User: The target is a transcriptional repressor from a Candidatus Aminicenantes bacterium.

Target sequence: MKRKELVLQKIRETGFRLTPQRLAIVEYLIGNREHPSVEKIYSDLKPKYPMLSLSTVYNTVKVLKAIGEIQELTISEDRVYLEPNLQPHYHFLCLECGRIYDIWPEGEMLPTRINGHEVRQVQVYYYGVCANCQKKSKAAS

Starting nanobody, numbered sequentially along its chain: QVQLQESGGGLVQAGGSLRLSCAASGSSGFIPLMGWYRQAPGKQREFVAISISGLIQYAGSVKGRFTISRDNAKNTVYLQMNSLEPEDTAVYYCNVWHRGERYWGQGTQVTVSA

Predicted starting complex, target first:
């Protein structure tokens, strides 16, 4: 069964009704590599679904989080970005263009314990200037 | 791990009311999705209601008669059941989803007599 169908089945098990709008949000998110915000999902889907509300997007995201199918990135102070790929990895935010890049560690990920504390999640955020923006800055000078 | 404790079941006459409660313990945080299911004798367990902060949904058979609510400070979900019918007779189960895992209570019996 494809991951999207497994996610939809899991949502149905919660009793959360999958309207066309909610289905579109799930399909937008699962497999997405662009780290969209709730606002981005809303603006991209609104033209096709004129009755779509921000609250519908938020509620669908809440369900996906609760069933363990996405996580939130708090890499920026002004909004929350969404990561549907739960394979452990890190993120880089370009301070010039605002793009978020996946960073795949080459070694082992987190231990499950640190100093007697149970580790349940780790987020690593890098901040800087991406290679593309460095090229643009060099070309402009 | 999350532990669930249901209460409030019992025997009631048709047309009567009951209020079920389910307290979640073993977690020190907000539980975003809490709900109720029921299983009548000889039938499969079926959805009754869910509560996510800002969203409530009901099964069609109970809409207008049952009201789900919650106390987030106590991680407790409630089911107010009004206008009870004999067909509402079942074991009622609390259900939560927390950090990708699903948890069930032991159930509480609701019996509605004609």
């Amino acid at each position: 069964m494809k991951r999207k169908e497994l996610v939809l089945q899991k949502i149905r098990e919660t009793g959360f009704r999958l309207t066309p709008q909610r289905l579109a949000i799930v399909e937008y998110l699962i497999g997405n590599r662009e780290h969209p915000s709730v606002e981005k999902i809303y603006s991209d889907l609104k033209p096709k679904y004129p009755m779509l509300s921000l609250s519908t997007v938020y509620n669908t995201v809440k369900v996906l989080k609760a069933i363990g199918e996405i996580q939130e990135l708090t890499i920026s102070e002004d909004r929350v970005y969404l990561e549907p790929n739960l394979q452990p990895h890190y993120h880089f935010l370009c301070l010039e263009c605002g793009r978020i890049y996946d960073i795949w560690p080459e070694g082992e990920m987190l231990p499950t314990r640190i100093n007697g504390h149970e580790v349940r999640q780790v987020q690593v955020y890098y901040y800087g200037v991406c290679a593309n923006c460095q090229k643009k800055s060099k070309a402009a000078s | 791990q999350v532990q669930l404790q249901e209460s409030g079941g019992g025997l009631v006459q048709a047309g009567g009311s009951l209020r079920l409660s389910c307290a979640a313990s073993g977690s020190s945080g907000f539980i975003p999705l809490m709900g109720w299911y029921r299983q009548a004798p000889g039938k499969q367990r079926e959805f009754v209601a869910i509560s996510i902060s800002g969203l409530i949904q009901y099964a069609g058979s109970v809409k207008g008669r049952f009201t789900i609510s919650r106390d987030n400070a106590k991680n407790t979900v409630y089911l107010q059941m009004n206008s009870l019918e004999p067909e509402d007779t079942a074991v009622y189960y609390c259900n939560v989803w927390h950090r990708g895992e699903r948890y069930w209570g032991q159930g509480t019996q609701v019996t509605v007599s004609a």

Advisor: Every structure and effect described here is computed rather than measured, resting on a model's assessment of the predicted interface.

User: What does Q57E do in the binder's CDR2?

Advisor: Q57 lies against target F16 and R17, and hydrogen-bonds to R22 and the backbone of G15 and R17. The swap is predicted to boost binding, so this mutant becomes the reference, the design that further swaps build on. E57 keeps the F16 contact and the R17 backbone bond while forming salt bridges with R17 and R22. A negative charge on a similarly sized side chain probably suits these two arginines.

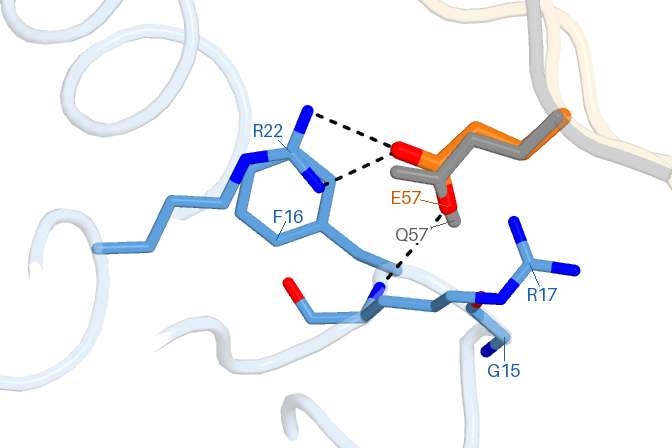
Q57E beside target G15, F16, R17 and R22, with the old side chain gray, the new one orange and target residues blue. The close-ups each come from a single predicted structure, whose polar contacts are dashed; the discussion ignores those that don't recur across predictions.

User: What about S53G, also in CDR2?

Advisor: S53 rests against target K62 and bonds to it through its own backbone. Predicted binding is essentially unchanged, and the reference stays. Glycine only grazes K62, while binder G100 gains a backbone bond with target A66, which may offset the loss.

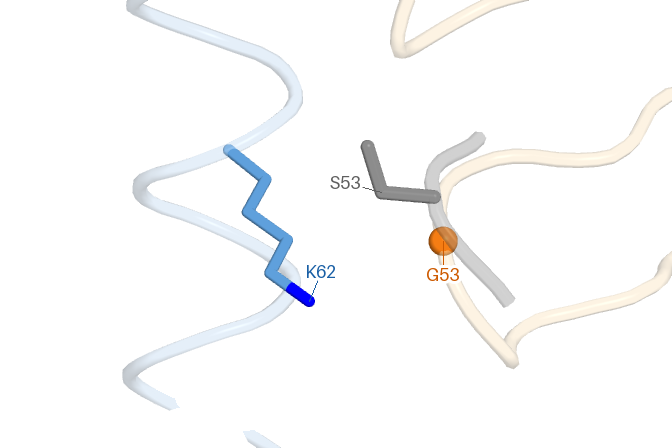
S53G next to target K62.

User: How does I50Y in CDR2 fare with R102K in CDR3?

Advisor: I50 sits against target T14. R102 lies along target E13, forming a salt bridge and bonding to its backbone. Together the swaps are predicted to diminish binding sharply, and neither is kept. The mutant cannot be placed reliably on the target, so its contacts are unknown. A bulky tyrosine might crowd T14, but this pair alone cannot separate the two effects.

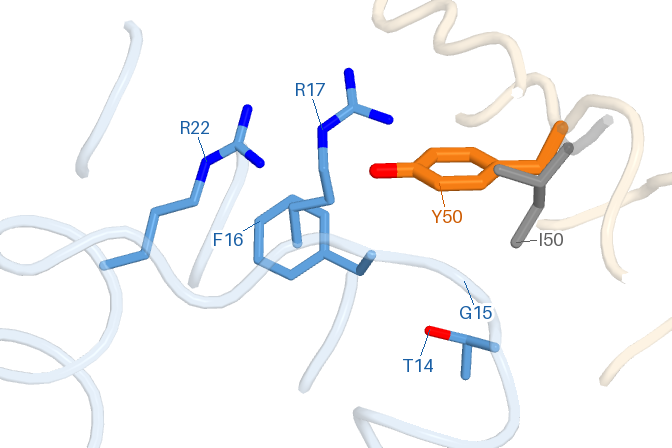
I50Y with target T14, G15, F16, R17 and R22.

User: And R99K in CDR3?

Advisor: R99 touches target R120, putting two positive charges close together. The swap leaves expected binding about level and is not kept. Lysine finds no lasting target contact, which suggests that the arginine's contact brings little net benefit.

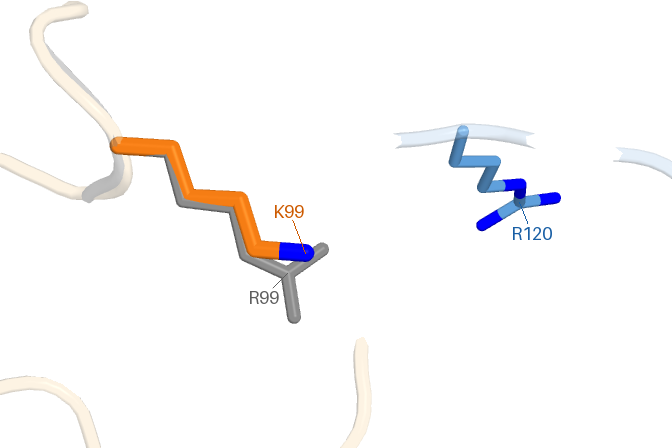
R99K near target R120.

User: What happens with L55F in CDR2?

Advisor: L55 leans on target F16. No real change in binding is predicted, so leucine stays. The new ring reaches target N59 as well as F16, and binder G100 gains its backbone bond to target A66. Extra hydrophobic bulk apparently fits here without helping.

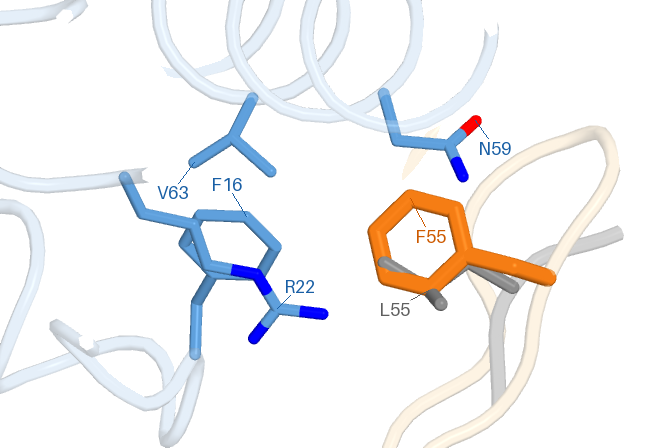
L55F among target F16, R22, N59 and V63.

User: Back in CDR3, what does R99L do?

Advisor: This removes the binder's positive charge beside target R120. Modelled binding holds steady, and the reference stands. Leucine only brushes R120, so any relief from repulsion seems small or balanced by lost packing.

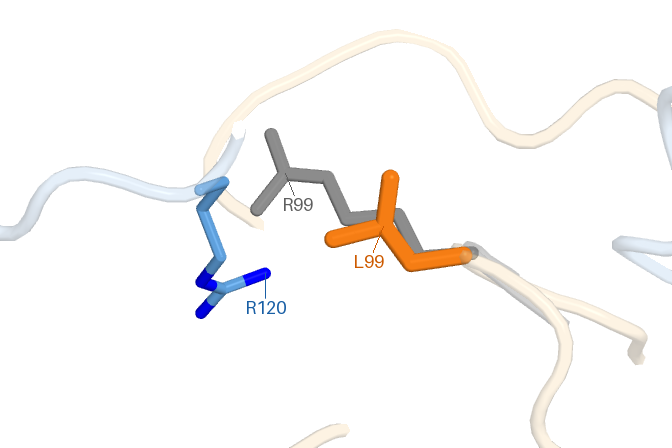
R99L alongside target R120.

User: And a polar side chain there, R99N?

Advisor: The same arginine against target R120 is replaced. Binding is predicted to stay much the same, and the swap is set aside. Asparagine makes only glancing contact with R120, while binder I50 picks up target F16, to no evident advantage.

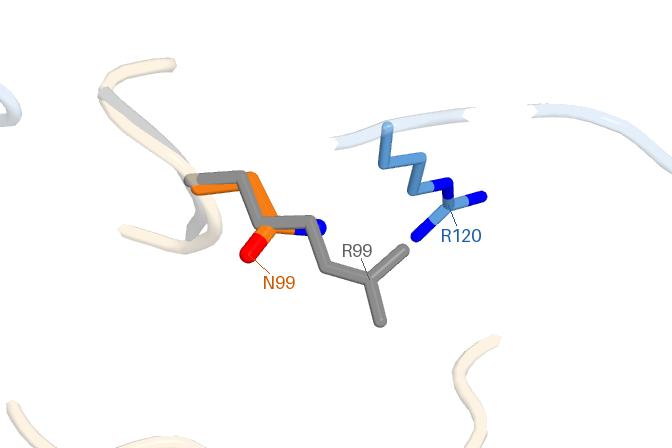
R99N close to target R120.

User: What if S53G is combined with R102Q?

Advisor: S53 contacts target K62, and R102 has its salt bridge and hydrogen bond with target E13. The pair comes out neutral for predicted binding and is not adopted. G53 hardly reaches K62, Q102 has no stable partner, and binder G100 gains the backbone bond to target A66. The E13 salt bridge therefore looks dispensable in this setting.

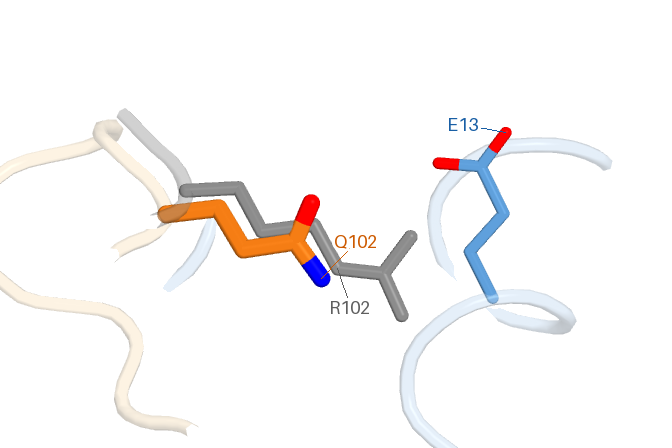
R102Q beside target E13.

User: How about Y58F in the binder's CDR2?

Advisor: Y58 only skims target R17. Removing its hydroxyl has no appreciable effect on computed binding, so tyrosine remains. F58 has no persistent target contact, consistent with a peripheral position. Elsewhere, binder I52 meets target F16, binder W97 and G100 engage target A66, and binder R99 loses its charge clash with target R120, all without a net gain.

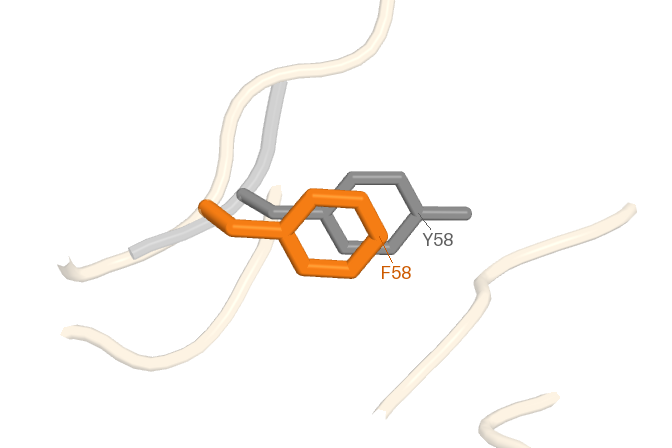
Y58F, with no target residue close enough to be drawn.

User: What do Y58H and R99E do together?

Advisor: Binder Y58 sits at the fringe of target R17, and R99 lies against target R120. The prediction is for similar binding, and the reference is retained. H58 still grazes R17, while E99 brushes target A66 and forms no salt bridge with R120, which may be why reversing the charge brings nothing. Binder L33, I52 and S53 add contacts with target V63, F16 and K62, respectively.

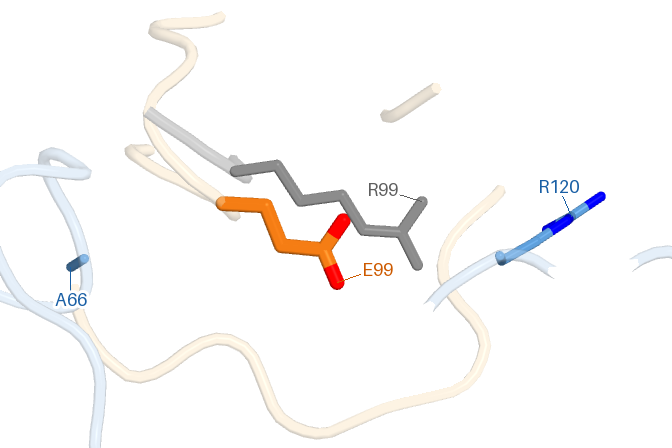
R99E with target A66 and R120.

User: What does R102K do alone?

Advisor: R102 holds target E13 through packing, a salt bridge and a bond to its backbone. With lysine, predicted binding barely moves, so arginine stays. K102 retains just the salt bridge. Since this swap is tolerated alone, I50Y is the likely cause of the steep drop when the two are paired.

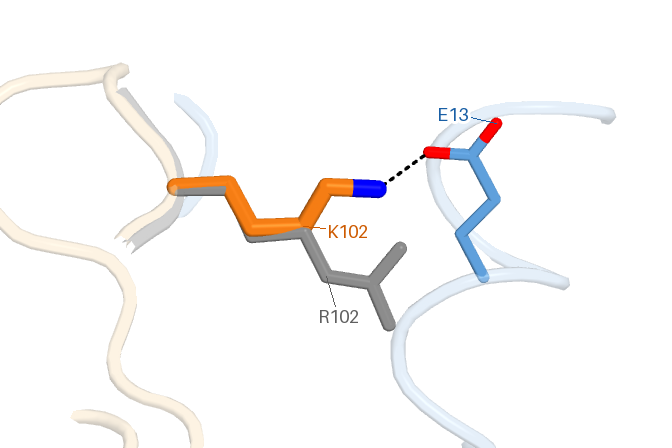
R102K next to target E13.

User: And E57P in CDR2?

Advisor: E57 touches target F16, bonds to the R17 backbone and pairs with the charges of R17 and R22. Proline is predicted to diminish binding greatly, and glutamate is kept. No dependable bound arrangement emerges for this mutant. Proline cannot form those salt bridges, and its ring may also distort the binder's backbone.

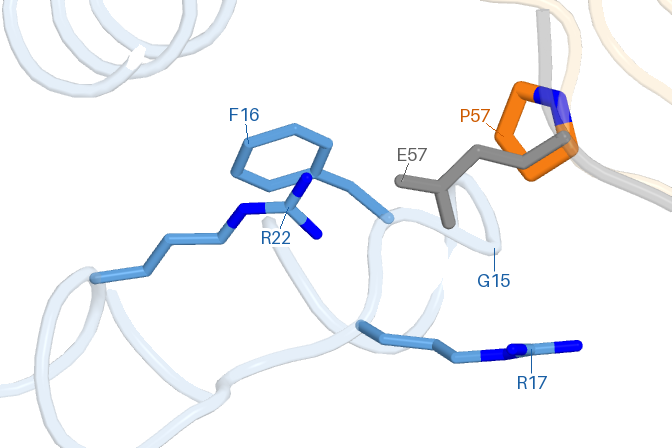
E57P amid target G15, F16, R17 and R22.

User: What comes of pairing S53G with R99N?

Advisor: S53 touches target K62, and R99 touches target R120. As with each swap alone, expected binding is about the same, and the reference carries on. G53 has no settled contact, and N99 just skirts target A66 and R120. Neither original side chain appears essential.

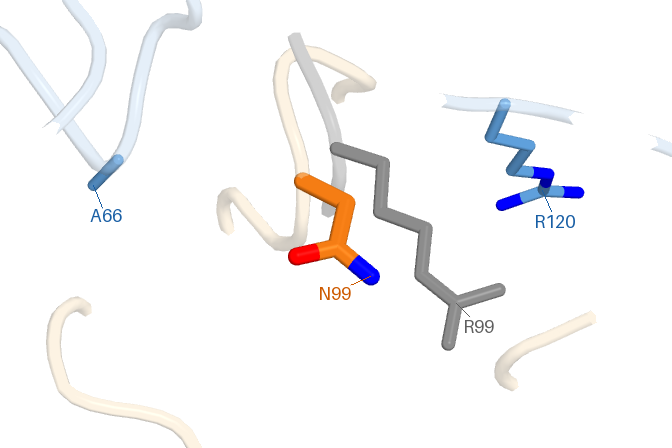
R99N near target A66 and R120.

User: In CDR1, what about P32D?

Advisor: P32 rests on target A66. A boost in binding is predicted, making this mutant, with Q57E and P32D, the reference. D32 still rests on A66, while binder S53 gains a hydrogen bond to target K62 and binder G100 a backbone bond with A66. Replacing proline may let the loops settle differently, but those bonds also appear in neutral mutants, so the contacts do not fully explain the gain.

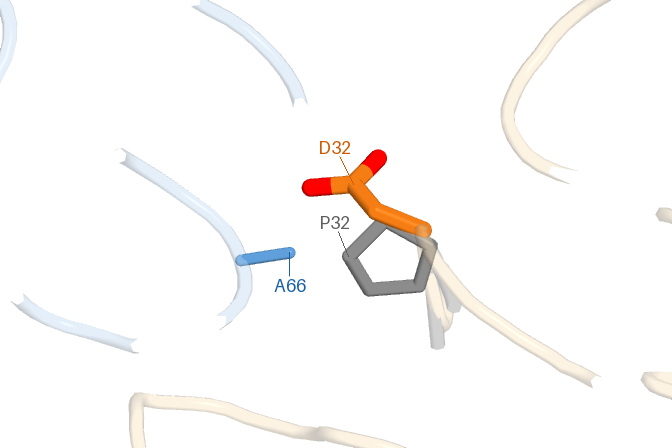
P32D beside target A66.

User: How do W97H and G100K in CDR3 fare?

Advisor: W97 spreads across target K10, T14 and I67, and G100 bonds backbone to backbone with target A66. The pair is predicted to diminish binding severely and is dropped. H97 retains only I67, while K100 loses the backbone bond and grazes target G68 and L86. Binder I52 and S53 also lose contacts with target K62, although binder Y37 and R99 gain some packing. Either the smaller ring or the loss of glycine's flexibility could be responsible.

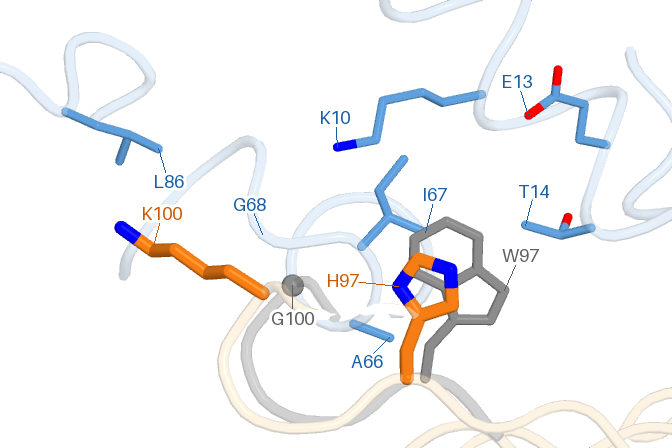
W97H and G100K with target K10, E13, T14, A66, I67, G68 and L86.

User: And W97Q by itself?

Advisor: This replaces the ring covering target K10, T14 and I67 while leaving binder G100 alone. Predicted binding is again greatly diminished, so tryptophan stays. Glutamine scarcely reaches target T14, A66 and I67, and hydrogen bonds from binder Y37 to the target E13 backbone and from binder S53 to target K62 disappear. Tryptophan's broad surface probably anchors this patch. That could explain the histidine mutant too, though G100K's own effect remains unknown.

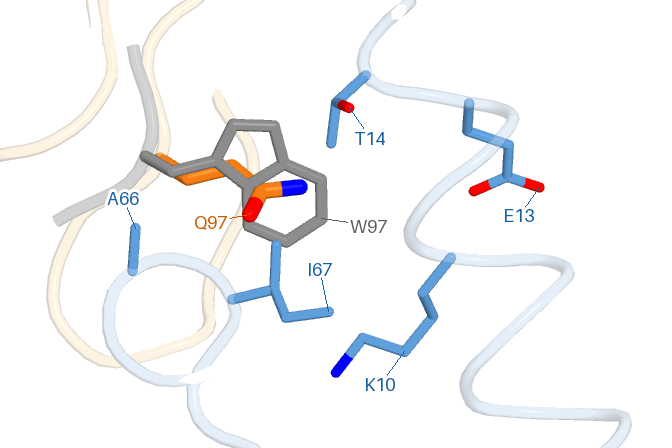
W97Q among target K10, E13, T14, A66 and I67.

User: What about G54T with L55A in CDR2?

Advisor: G54 has no regular target contact, and L55 lies against target F16. These swaps are predicted to boost binding, and both join the reference. T54 hydrogen-bonds to target N59 through its backbone and side chain, A55 nestles against N59, and binder S53 moves its bonding from target K62 to N59. Binder I52 gains target F16, while binder E57 loses its bond to the target R17 backbone. The loop seems to benefit from regrouping around N59, though neither swap can be credited alone.

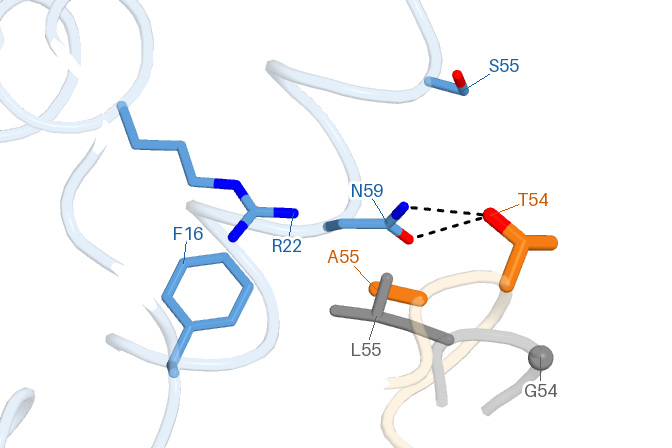
G54T and L55A with target F16, R22, S55 and N59.

User: What does S53V do on this reference?

Advisor: S53 now hydrogen-bonds to target N59. Valine makes little difference to predicted binding, so serine stays. V53 leans on target K62, which binder I52 no longer does, and binder L33 gains target V63. New packing may roughly compensate for the lost bond.

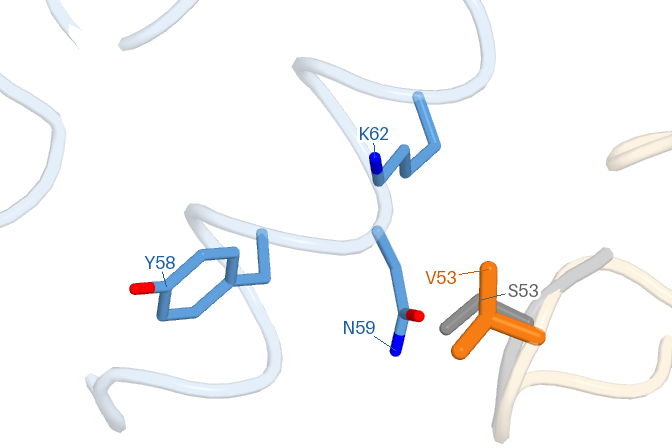
S53V near target Y58, N59 and K62.

User: Which design is best overall?

Advisor: The mutant carrying P32D, G54T, L55A and Q57E. Together these swaps are predicted to boost binding greatly over the start, with moderate confidence in the modelled interface.

Its sequence: QVQLQESGGGLVQAGGSLRLSCAASGSSGFIDLMGWYRQAPGKQREFVAISISTAIEYAGSVKGRFTISRDNAKNTVYLQMNSLEPEDTAVYYCNVWHRGERYWGQGTQVTVSA

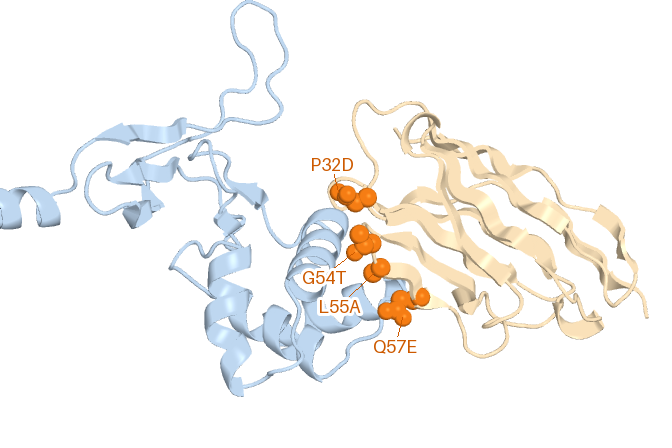
The whole final complex, with the target pale blue, the binder pale orange and side chains that differ from the start as orange spheres.

User: What does this target want from a binder?

Advisor: The predictions favor glutamate at binder position 57, facing target R17 and R22, and a broad tryptophan at 97 across target K10, T14, A66 and I67. They also favor polar T54 together with small A55 against target N59, and aspartate over proline at 32, for less clear reasons.

Binder I50 provides compact hydrophobic packing against target T14 and F16. Binder L33, F47 and I52 add packing, and Y37 bonds to the target backbone, though these four are never varied. Binder positions 53, 58, 99 and 102 tolerate the swaps tried without a predicted gain.

The predictions argue against proline at 57, smaller polar side chains at 97 and, probably, a bulky aromatic at 50. Keeping glycine at 100, with its backbone bond to target A66, is the cautious choice.